Researcher: The target is a bacterial N-acetyltransferase: MEGEFYIATEREKMDTPFIHKYLSENSYWAKGRTMELVLKSMENSLCFGVFNKNDQQVAFARLVTDYVVFAWLMDVFVDSEYASQGIGKMLVRHIVQLPELRNVNGIGLRTNDAHGFYEKFGFEKISEPQTWMLRKNK

The starting nanobody, numbered sequentially, is: EVQLVESGGGLVQAGGSLRLSCAASGSNLGNSWNRWYRQAPGKQRELVASISPGGSTNYVDSVKGRFTISRDNAENTLYLQMNSLKPEDTAVYYCWDLPNPLGDDLYWGQGTQVTVSS

Modelled complex:
């Protein structure tokens, strides 16, 4: 299995039809997201793709960050045909070890049901939720 | 421990219907990838239908329009409604669960027999 997959961040390598299809059709969090919005989100994020030895994309993630204060991990997925091959672990390990984030206090995310997975990489539920505020647009 | 228990199989005449159930425990199907597979005697196990975490469904061509995969999150149960059954649908049907799409844990049920007589 080792050496069968690699990570790339070049925008030109990203398979946008693949990414759009998963987010819009298969995800619970981005159902119906348009190609225009997918592209806009990617333009404003550091993107990560996992590719097989035939250069086909099998996983994706994006990180919204200023490299100084804030980092937010979003739209993380692995193609279900490539399940159980350690790809999710490889992808998240790569991201949490990025030297470009050395000045950022931490990486945030939201998840409905993957808490146990992310805890393996040092993520914890927010211990002081009272210091977080949200203004809803609607 | 995750357990998947299939039920609803049996003997049915061609043209008939069956509804398969897969009750899950130790896992929440609400955000899972779920699938039904089947294996006929002497053949490899094959995909029949899938449902994504977001609820999108896909089917193998041989069952499109006849089979419907669905999920009841309140009952934590996956279903396969099988209509217009044919003798070639005869197989053991297996429930499949990927409860964390990012993780490596994948679970199978033990299977339920469906036999379609002509």
């Amino acid at each position: 299995m080792e050496g069968e997959f690699y990570i790339a961040t070049e925008r030109e390598k990203m398979d946008t039809p693949f990414i759009h299809k998963y987010l819009s059709e298969n995800s619970y969090w981005a159902k119906g997201r348009t190609m225009e919005l997918v592209l806009k989100s990617m333009e404003n994020s550091l993107c990560f793709g996992v590719f097989n030895k035939n250069d086909q994309q099998v996983a994706f993630a994006r990180l919204v960050t200023d490299y100084v204060v804030f980092a937010w991990l979003m739209d993380v997925f692995v193609d279900s045909e490539y399940a159980s091959q350690g790809i999710g672990k490889m992808l998240v390990r790569h991201i949490v070890q990025l030297p470009e984030l050395r000045n950022v206090n931490g990486i945030g995310l939201r998840t409905n049901d993957a808490h146990g997975f992310y805890e393996k990489f040092g993520f914890e539920k927010i211990s002081e939720p009272q210091t977080w505020m949200l203004r809803k647009n609607k | 421990e995750v357990q998947l228990v299939e039920s609803g199989g049996g003997l049915v005449q061609a043209g008939g219907s069956l509804r398969l159930s897969c009750a899950a425990s130790g896992s929440n199907l609400g955000n899972s990838w779920n699938r039904w597979y089947r294996q006929a005697p002497g053949k490899q196990r094959e995909l029949v239908a899938s449902i994504s975490p977001g609820g999108s469904t896909n089917y193998v061509d041989s069952v499109k329009g006849r089979f419907t995969i669905s999920r009841d999150n309140a009952e934590n149960t996956l279903y396969l409604q099988m209509n217009s059954l044919k003798p070639e649908d005869t197989a053991v049907y297996y429930c499949w669960d990927l409860p964390n799409p990012l993780g490596d844990d994948l679970y199978w049920g033990q299977g339920t027999q469906v036999t379609v007589s002509s």

Modeller: Every structure and effect described here comes from a model's predictions rather than from measurement.

Researcher: The first mutant changes the binder with W33F, D104E and L106V. What happens?

Modeller: In CDR1, Trp33 hydrogen-bonds to target Tyr22 and rests against Tyr22, Asn26 and Ser80. In CDR3, Asp104 forms a salt bridge with target Lys89, and Leu106 grazes target Ser84. The mutant is predicted to bind far worse. No reliable pose emerges, and the changes cannot be judged separately.

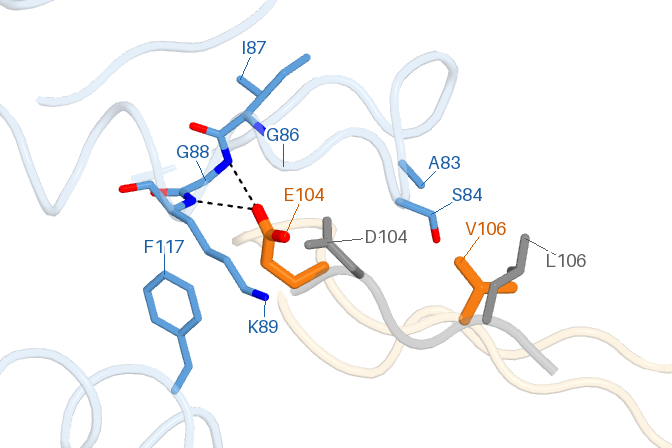
D104E and L106V near target Ser84 and Lys89, with old side chains gray, new ones orange and target residues blue. Here and below, any dashes link polar atoms that lie close in one sampled model; some don't hold up in repeat predictions, and the text doesn't count them.

Researcher: What about S56N, L98K and L102W?

Modeller: Ser56 in CDR2 hydrogen-bonds to the target's Glu25 backbone. In CDR3, Leu98 meets target Ala83, and Leu102 nestles among target Val76, Phe77, Phe117 and Tyr118. By the model, binding is far less likely. The placement is uncertain, but tryptophan may overfill that hydrophobic pocket.

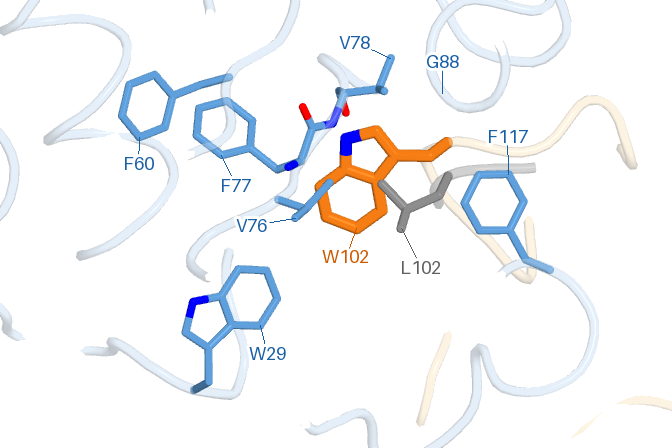
L102W, laid onto the earlier design's pose, near target Val76, Phe77 and Phe117.

Researcher: And P53R alone?

Modeller: Pro53 in CDR2 lightly touches target Asn26 and Tyr28. The change is computed to be strongly unfavorable, leaving no dependable pose. Arginine may be too bulky, or the loop may need proline's rigidity.

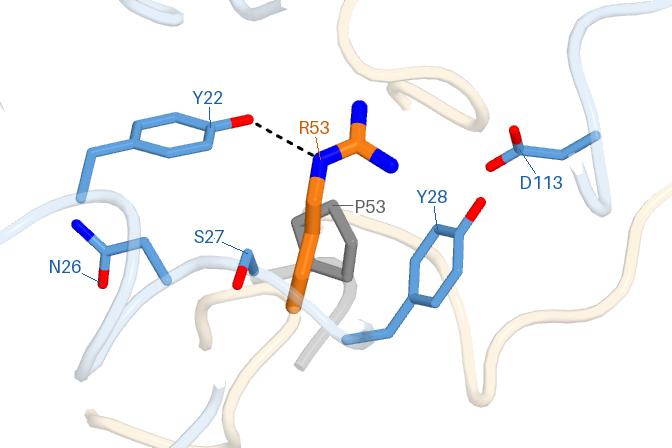
P53R near target Asn26 and Tyr28.

Researcher: How does S56N fare by itself?

Modeller: It replaces the serine bonded to the target's Glu25 backbone, and predicted binding is about the same. Asn56 leans on target Glu25 and hydrogen-bonds to target Asn26, apparently an even trade. The starting sequence remains the working design.

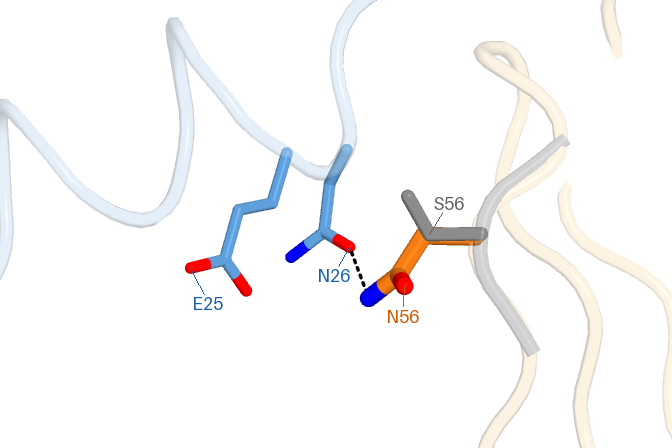
S56N beside target Glu25 and Asn26.

Researcher: What do P101E and D104E do in CDR3?

Modeller: Pro101 only brushes target Tyr22 and Val78, while Asp104 engages target Ser84, Gln85, Gly86 and Lys89. This mutant is predicted to bind better and becomes the working design. Glu101 lies against target Trp29 and Phe77 and hydrogen-bonds to target Thr111 and the Val78 backbone. Glu104 trades the salt bridge for bonds to the target's Gly88 and Lys89 backbone, and reaches target Phe117. Plausibly, position 101 benefits from the backbone NH that proline lacks, while the longer acid at 104 caps a target helix.

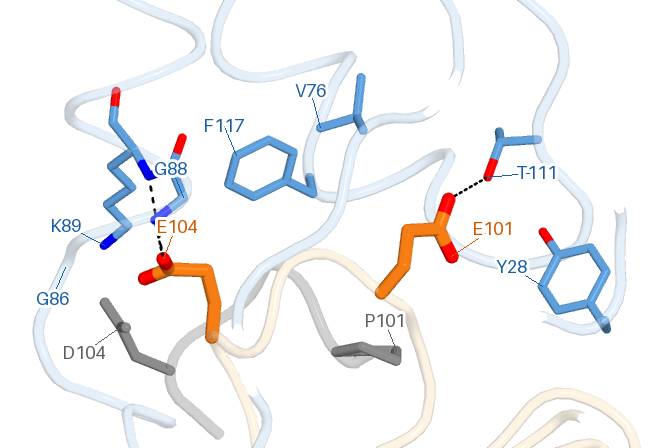
D104E and P101E near target Gly88, Lys89 and Thr111.

Researcher: What if L106V is added?

Modeller: Leu106 scarcely reaches target Ser84. With valine, the nanobody is more likely to bind, by the model, so the change is kept. Val106 only skims target Ala83 and Ser84, leaving the gain unexplained. With D104E and L106V both in the working design, W33F becomes the main suspect in the first mutant.

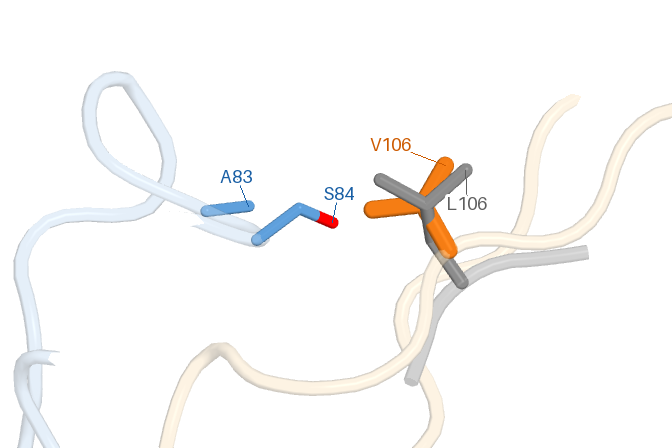
L106V beside target Ala83 and Ser84.

Researcher: How about W33M with E101L?

Modeller: Trp33 spans target Tyr22, Asn26 and Ser80, and Glu101 sits against target Trp29 and Phe77. Predicted binding is far worse. Leu101 keeps those contacts, but Met33 holds only target Ser80, and binder Asn31 loses its bonds to target Asn112 and Asp113. Losing either the ring or the charge could matter.

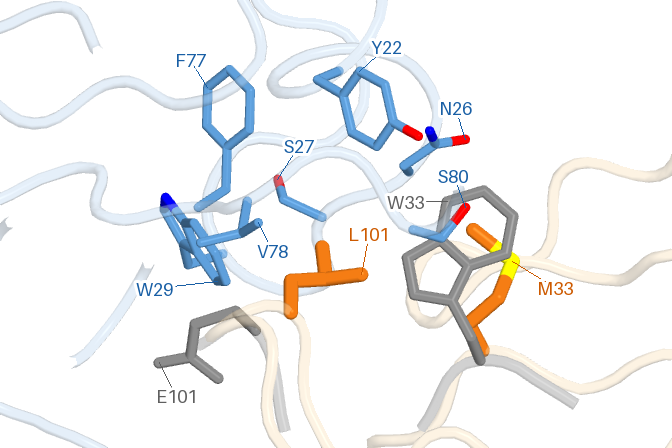
E101L and W33M near target Tyr22, Trp29, Phe77 and Ser80.

Researcher: And P53I, L102Q and G103R?

Modeller: Pro53 now rests on target Tyr28, Leu102 contacts target Phe117 and Tyr118, and Gly103 shares a backbone hydrogen bond with target Ser84. The combination is computed to be highly unfavorable, with no settled pose. A polar glutamine among aromatic rings, or arginine in glycine's space, could be responsible.

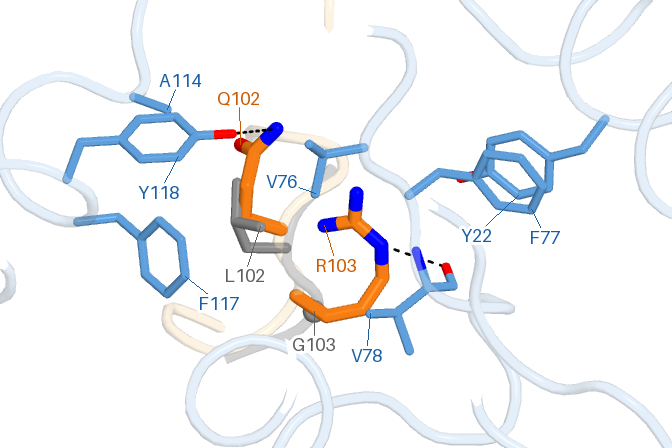
L102Q and G103R near target Val78, Phe117 and Tyr118.

Researcher: Suppose S56N comes with the reversions E101P and E104D?

Modeller: Ser56, Glu101 and Glu104 bond to the target backbone, at Glu25, Val78 and around Gly88 respectively. The mutant is predicted to bind worse. The salt bridge to target Lys89 returns, but Pro101 gives up target Trp29, Phe77 and the Val78 bond. Since S56N was neutral earlier, the reversions probably explain the loss.

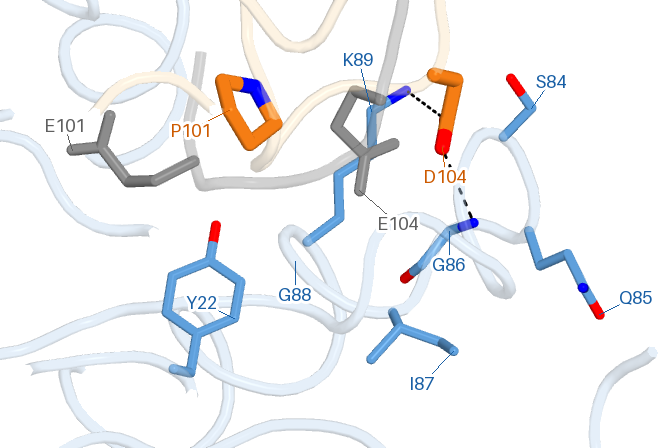
E104D and E101P near target Tyr22, Ser84 and Lys89.

Researcher: What does E101Q do alone?

Modeller: Glu101 touches target Trp29, Phe77 and Val78. The model finds the amide version less likely to bind. Gln101 keeps those contacts, though binder Asn31 loses its bond to target Asp113. This suggests that the carboxylate itself helps, for reasons the local contacts do not reveal.

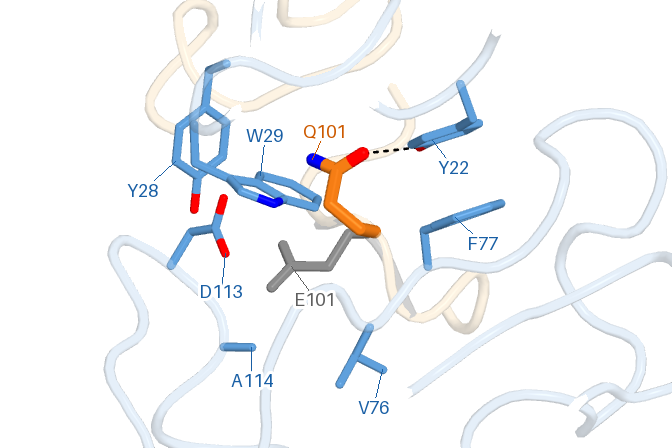
E101Q near target Tyr28, Trp29 and Phe77.

Researcher: What comes of W33P, R35Q and P99F?

Modeller: Trp33 bonds to target Tyr22. Nearby Arg35 hydrogen-bonds to target Ser80 and pairs with target Glu81, while Pro99 in CDR3 grazes target Asp113. Binding is predicted to be much worse. Pro33 hardly reaches the target, Gln35 has no stable partner, and Phe99 gains nothing. CDR2 also loses backbone bonds, suggesting that the disruption spreads.

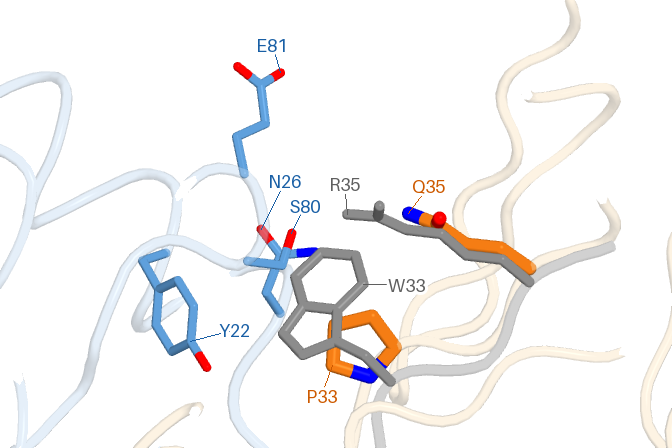
W33P and R35Q near target Tyr22, Ser80 and Glu81.

Researcher: And S56L with E101R?

Modeller: Ser56 bonds to target Glu25, and Glu101 lies on target Trp29 and Phe77. This mutant is far less likely to bind, by the model, and cannot be placed reliably. That fits a preference for an acid at 101, although leucine also removes the hydroxyl at 56.

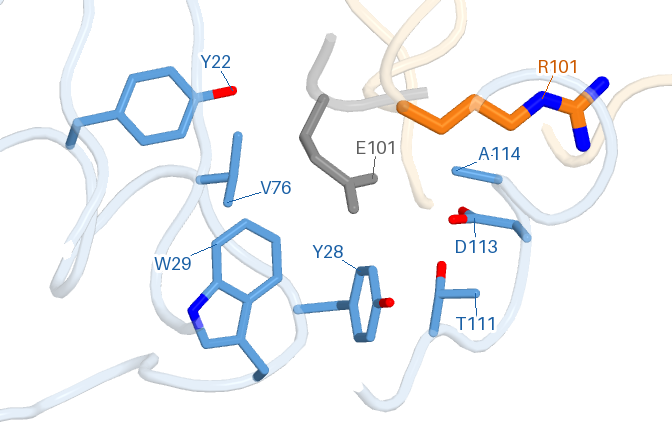
E101R near target Trp29, Thr111 and Asp113.

Researcher: How do W33Q, S52P and E104Q fare?

Modeller: Trp33 covers target Tyr22, Ser52 in CDR2 bonds to the target's Asn26 backbone, and Glu104 to its Gly88 and Lys89 backbone. The set is computed to be very unfavorable. Those interactions all vanish, as do backbone bonds made by binder Gly54 and Ser56. Proline lacks serine's hydroxyl, and neutral glutamine may cap the helix poorly.

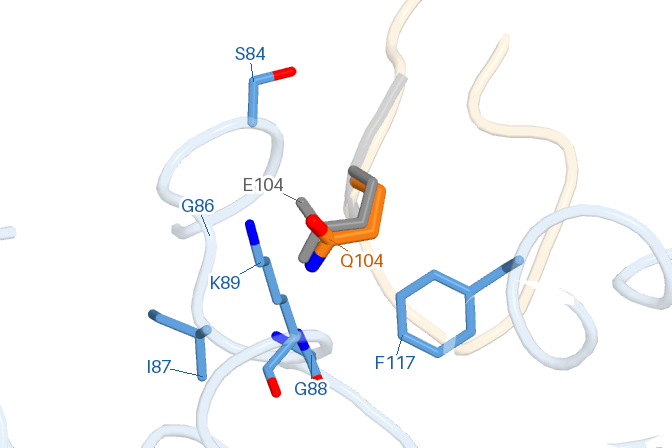
E104Q near target Gly88, Lys89 and Phe117.

Researcher: What about N28D, P53N and E104V?

Modeller: Asn28 in CDR1 brushes target Asp113, Pro53 meets target Tyr28, and Glu104 holds the target helix at Gly88 and Lys89. The prediction is far worse binding. Asn53 gains hydrogen bonds to target Tyr22 and Tyr28, but Val104 cannot make the helix bonds. That loss may dominate, and Asp28 may also repel target Asp113.

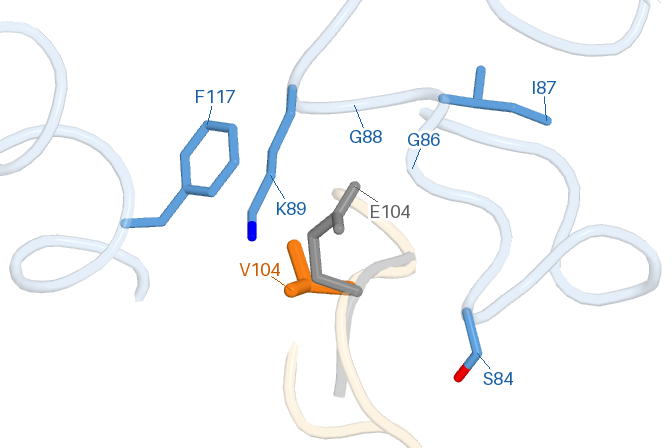
E104V near target Ser84, Gly88 and Phe117.

Researcher: And N31R, P53W and G54D?

Modeller: Asn31 in CDR1 bonds to target Asn112 and Asp113 and, like Pro53, touches target Tyr28. Gly54 uses its backbone to hold target Asn26 and Lys31. By the model, binding becomes much less likely, and no trustworthy pose appears. Larger residues may crowd this surface or distort the CDR2 turn.

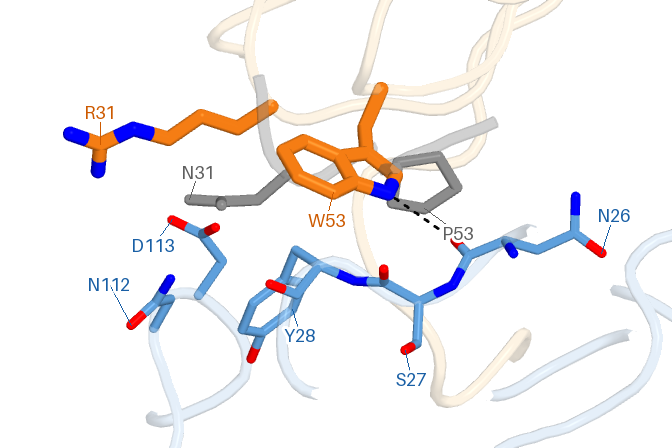
P53W and N31R near target Asn26, Tyr28 and Asp113.

Researcher: What happens with W33H and G103S?

Modeller: Trp33 lies across target Tyr22, Asn26 and Ser80, while Gly103 offers only its backbone bond to target Ser84. The pair is predicted to bind worse. Ser103 adds a hydrogen bond to the target's Val78 backbone and contact with its Ala83. His33 keeps target Tyr22 and Ser80 but loses Asn26, so the smaller ring may cost more than serine adds.

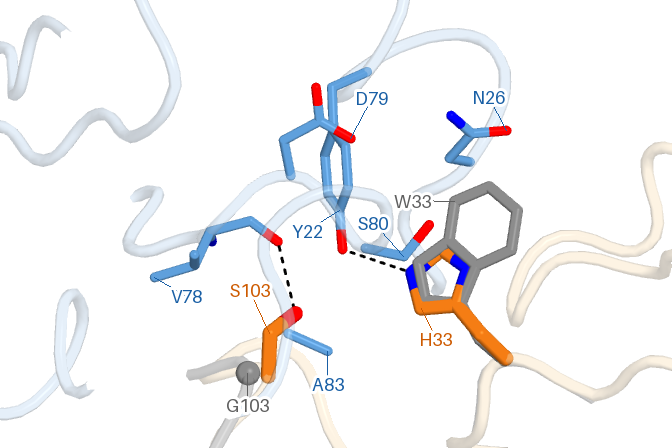
G103S and W33H near target Tyr22, Asn26, Val78 and Ala83.

Researcher: How about N31Y, L98V and G103S?

Modeller: Asn31 contacts target Tyr28, Asn112 and Asp113, Leu98 rests on target Ser80 and Ala83, and Gly103 bonds to target Ser84. These changes are computed to be favorable and join the working design. Tyr31 keeps the same neighbors without the hydrogen bonds, and Val98 retains target Ala83. Ser103 again bonds to target Val78, and binder Glu101 gains a bond to target Tyr28. Serine may fill a small gap usefully when Trp33 is intact, but no change can be credited alone.

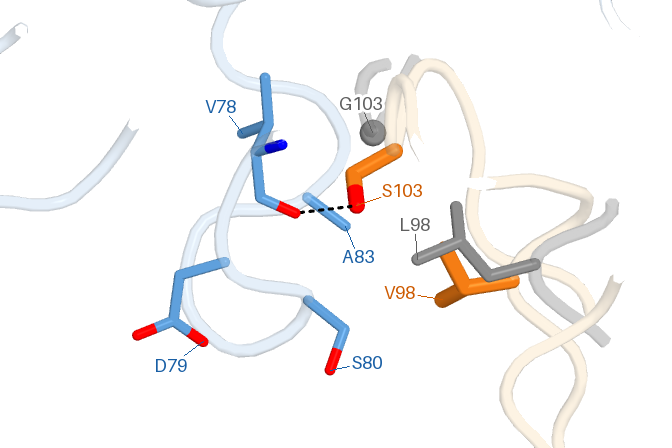
G103S and L98V near target Val78, Ser80 and Ala83.

Researcher: Which design is best overall?

Modeller: That one, carrying N31Y, L98V, P101E, G103S, D104E and L106V, is predicted to bind far better than the start, with a confidently modelled interface: EVQLVESGGGLVQAGGSLRLSCAASGSNLGYSWNRWYRQAPGKQRELVASISPGGSTNYVDSVKGRFTISRDNAENTLYLQMNSLKPEDTAVYYCWDVPNELSEDVYWGQGTQVTVSS

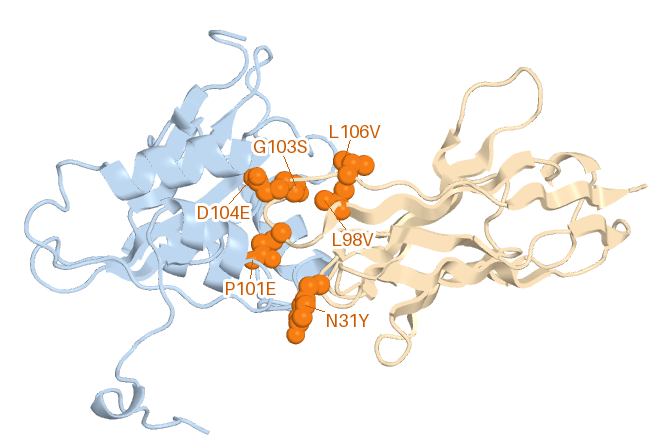
The final complex, with the target pale blue, the binder pale orange and side chains that differ from the start as orange spheres.

Researcher: What does this target want from a binder?

Modeller: The predictions favor a CDR3 that combines bonds to the target backbone with aromatic contacts. That means glutamate at 101 against target Trp29 and Phe77, leucine at 102 against target Phe117 and Tyr118, and glutamate at 104 by the target helix carrying Lys89. Valine is preferred to leucine at 106, while binder Tyr31, Val98 and Ser103 are supported as a group.

Elsewhere, they favor keeping Trp33 over target Tyr22 and Asn26, Arg35 opposite target Glu81, and a compact CDR2 with Ser52, Pro53 and Gly54. Position 56 accepts serine or asparagine. They argue directly against arginine at 53 and glutamine at 101. On the weaker evidence of combined changes, they also discourage smaller residues at 33, bulky or polar ones at 102, and neutral ones at 104.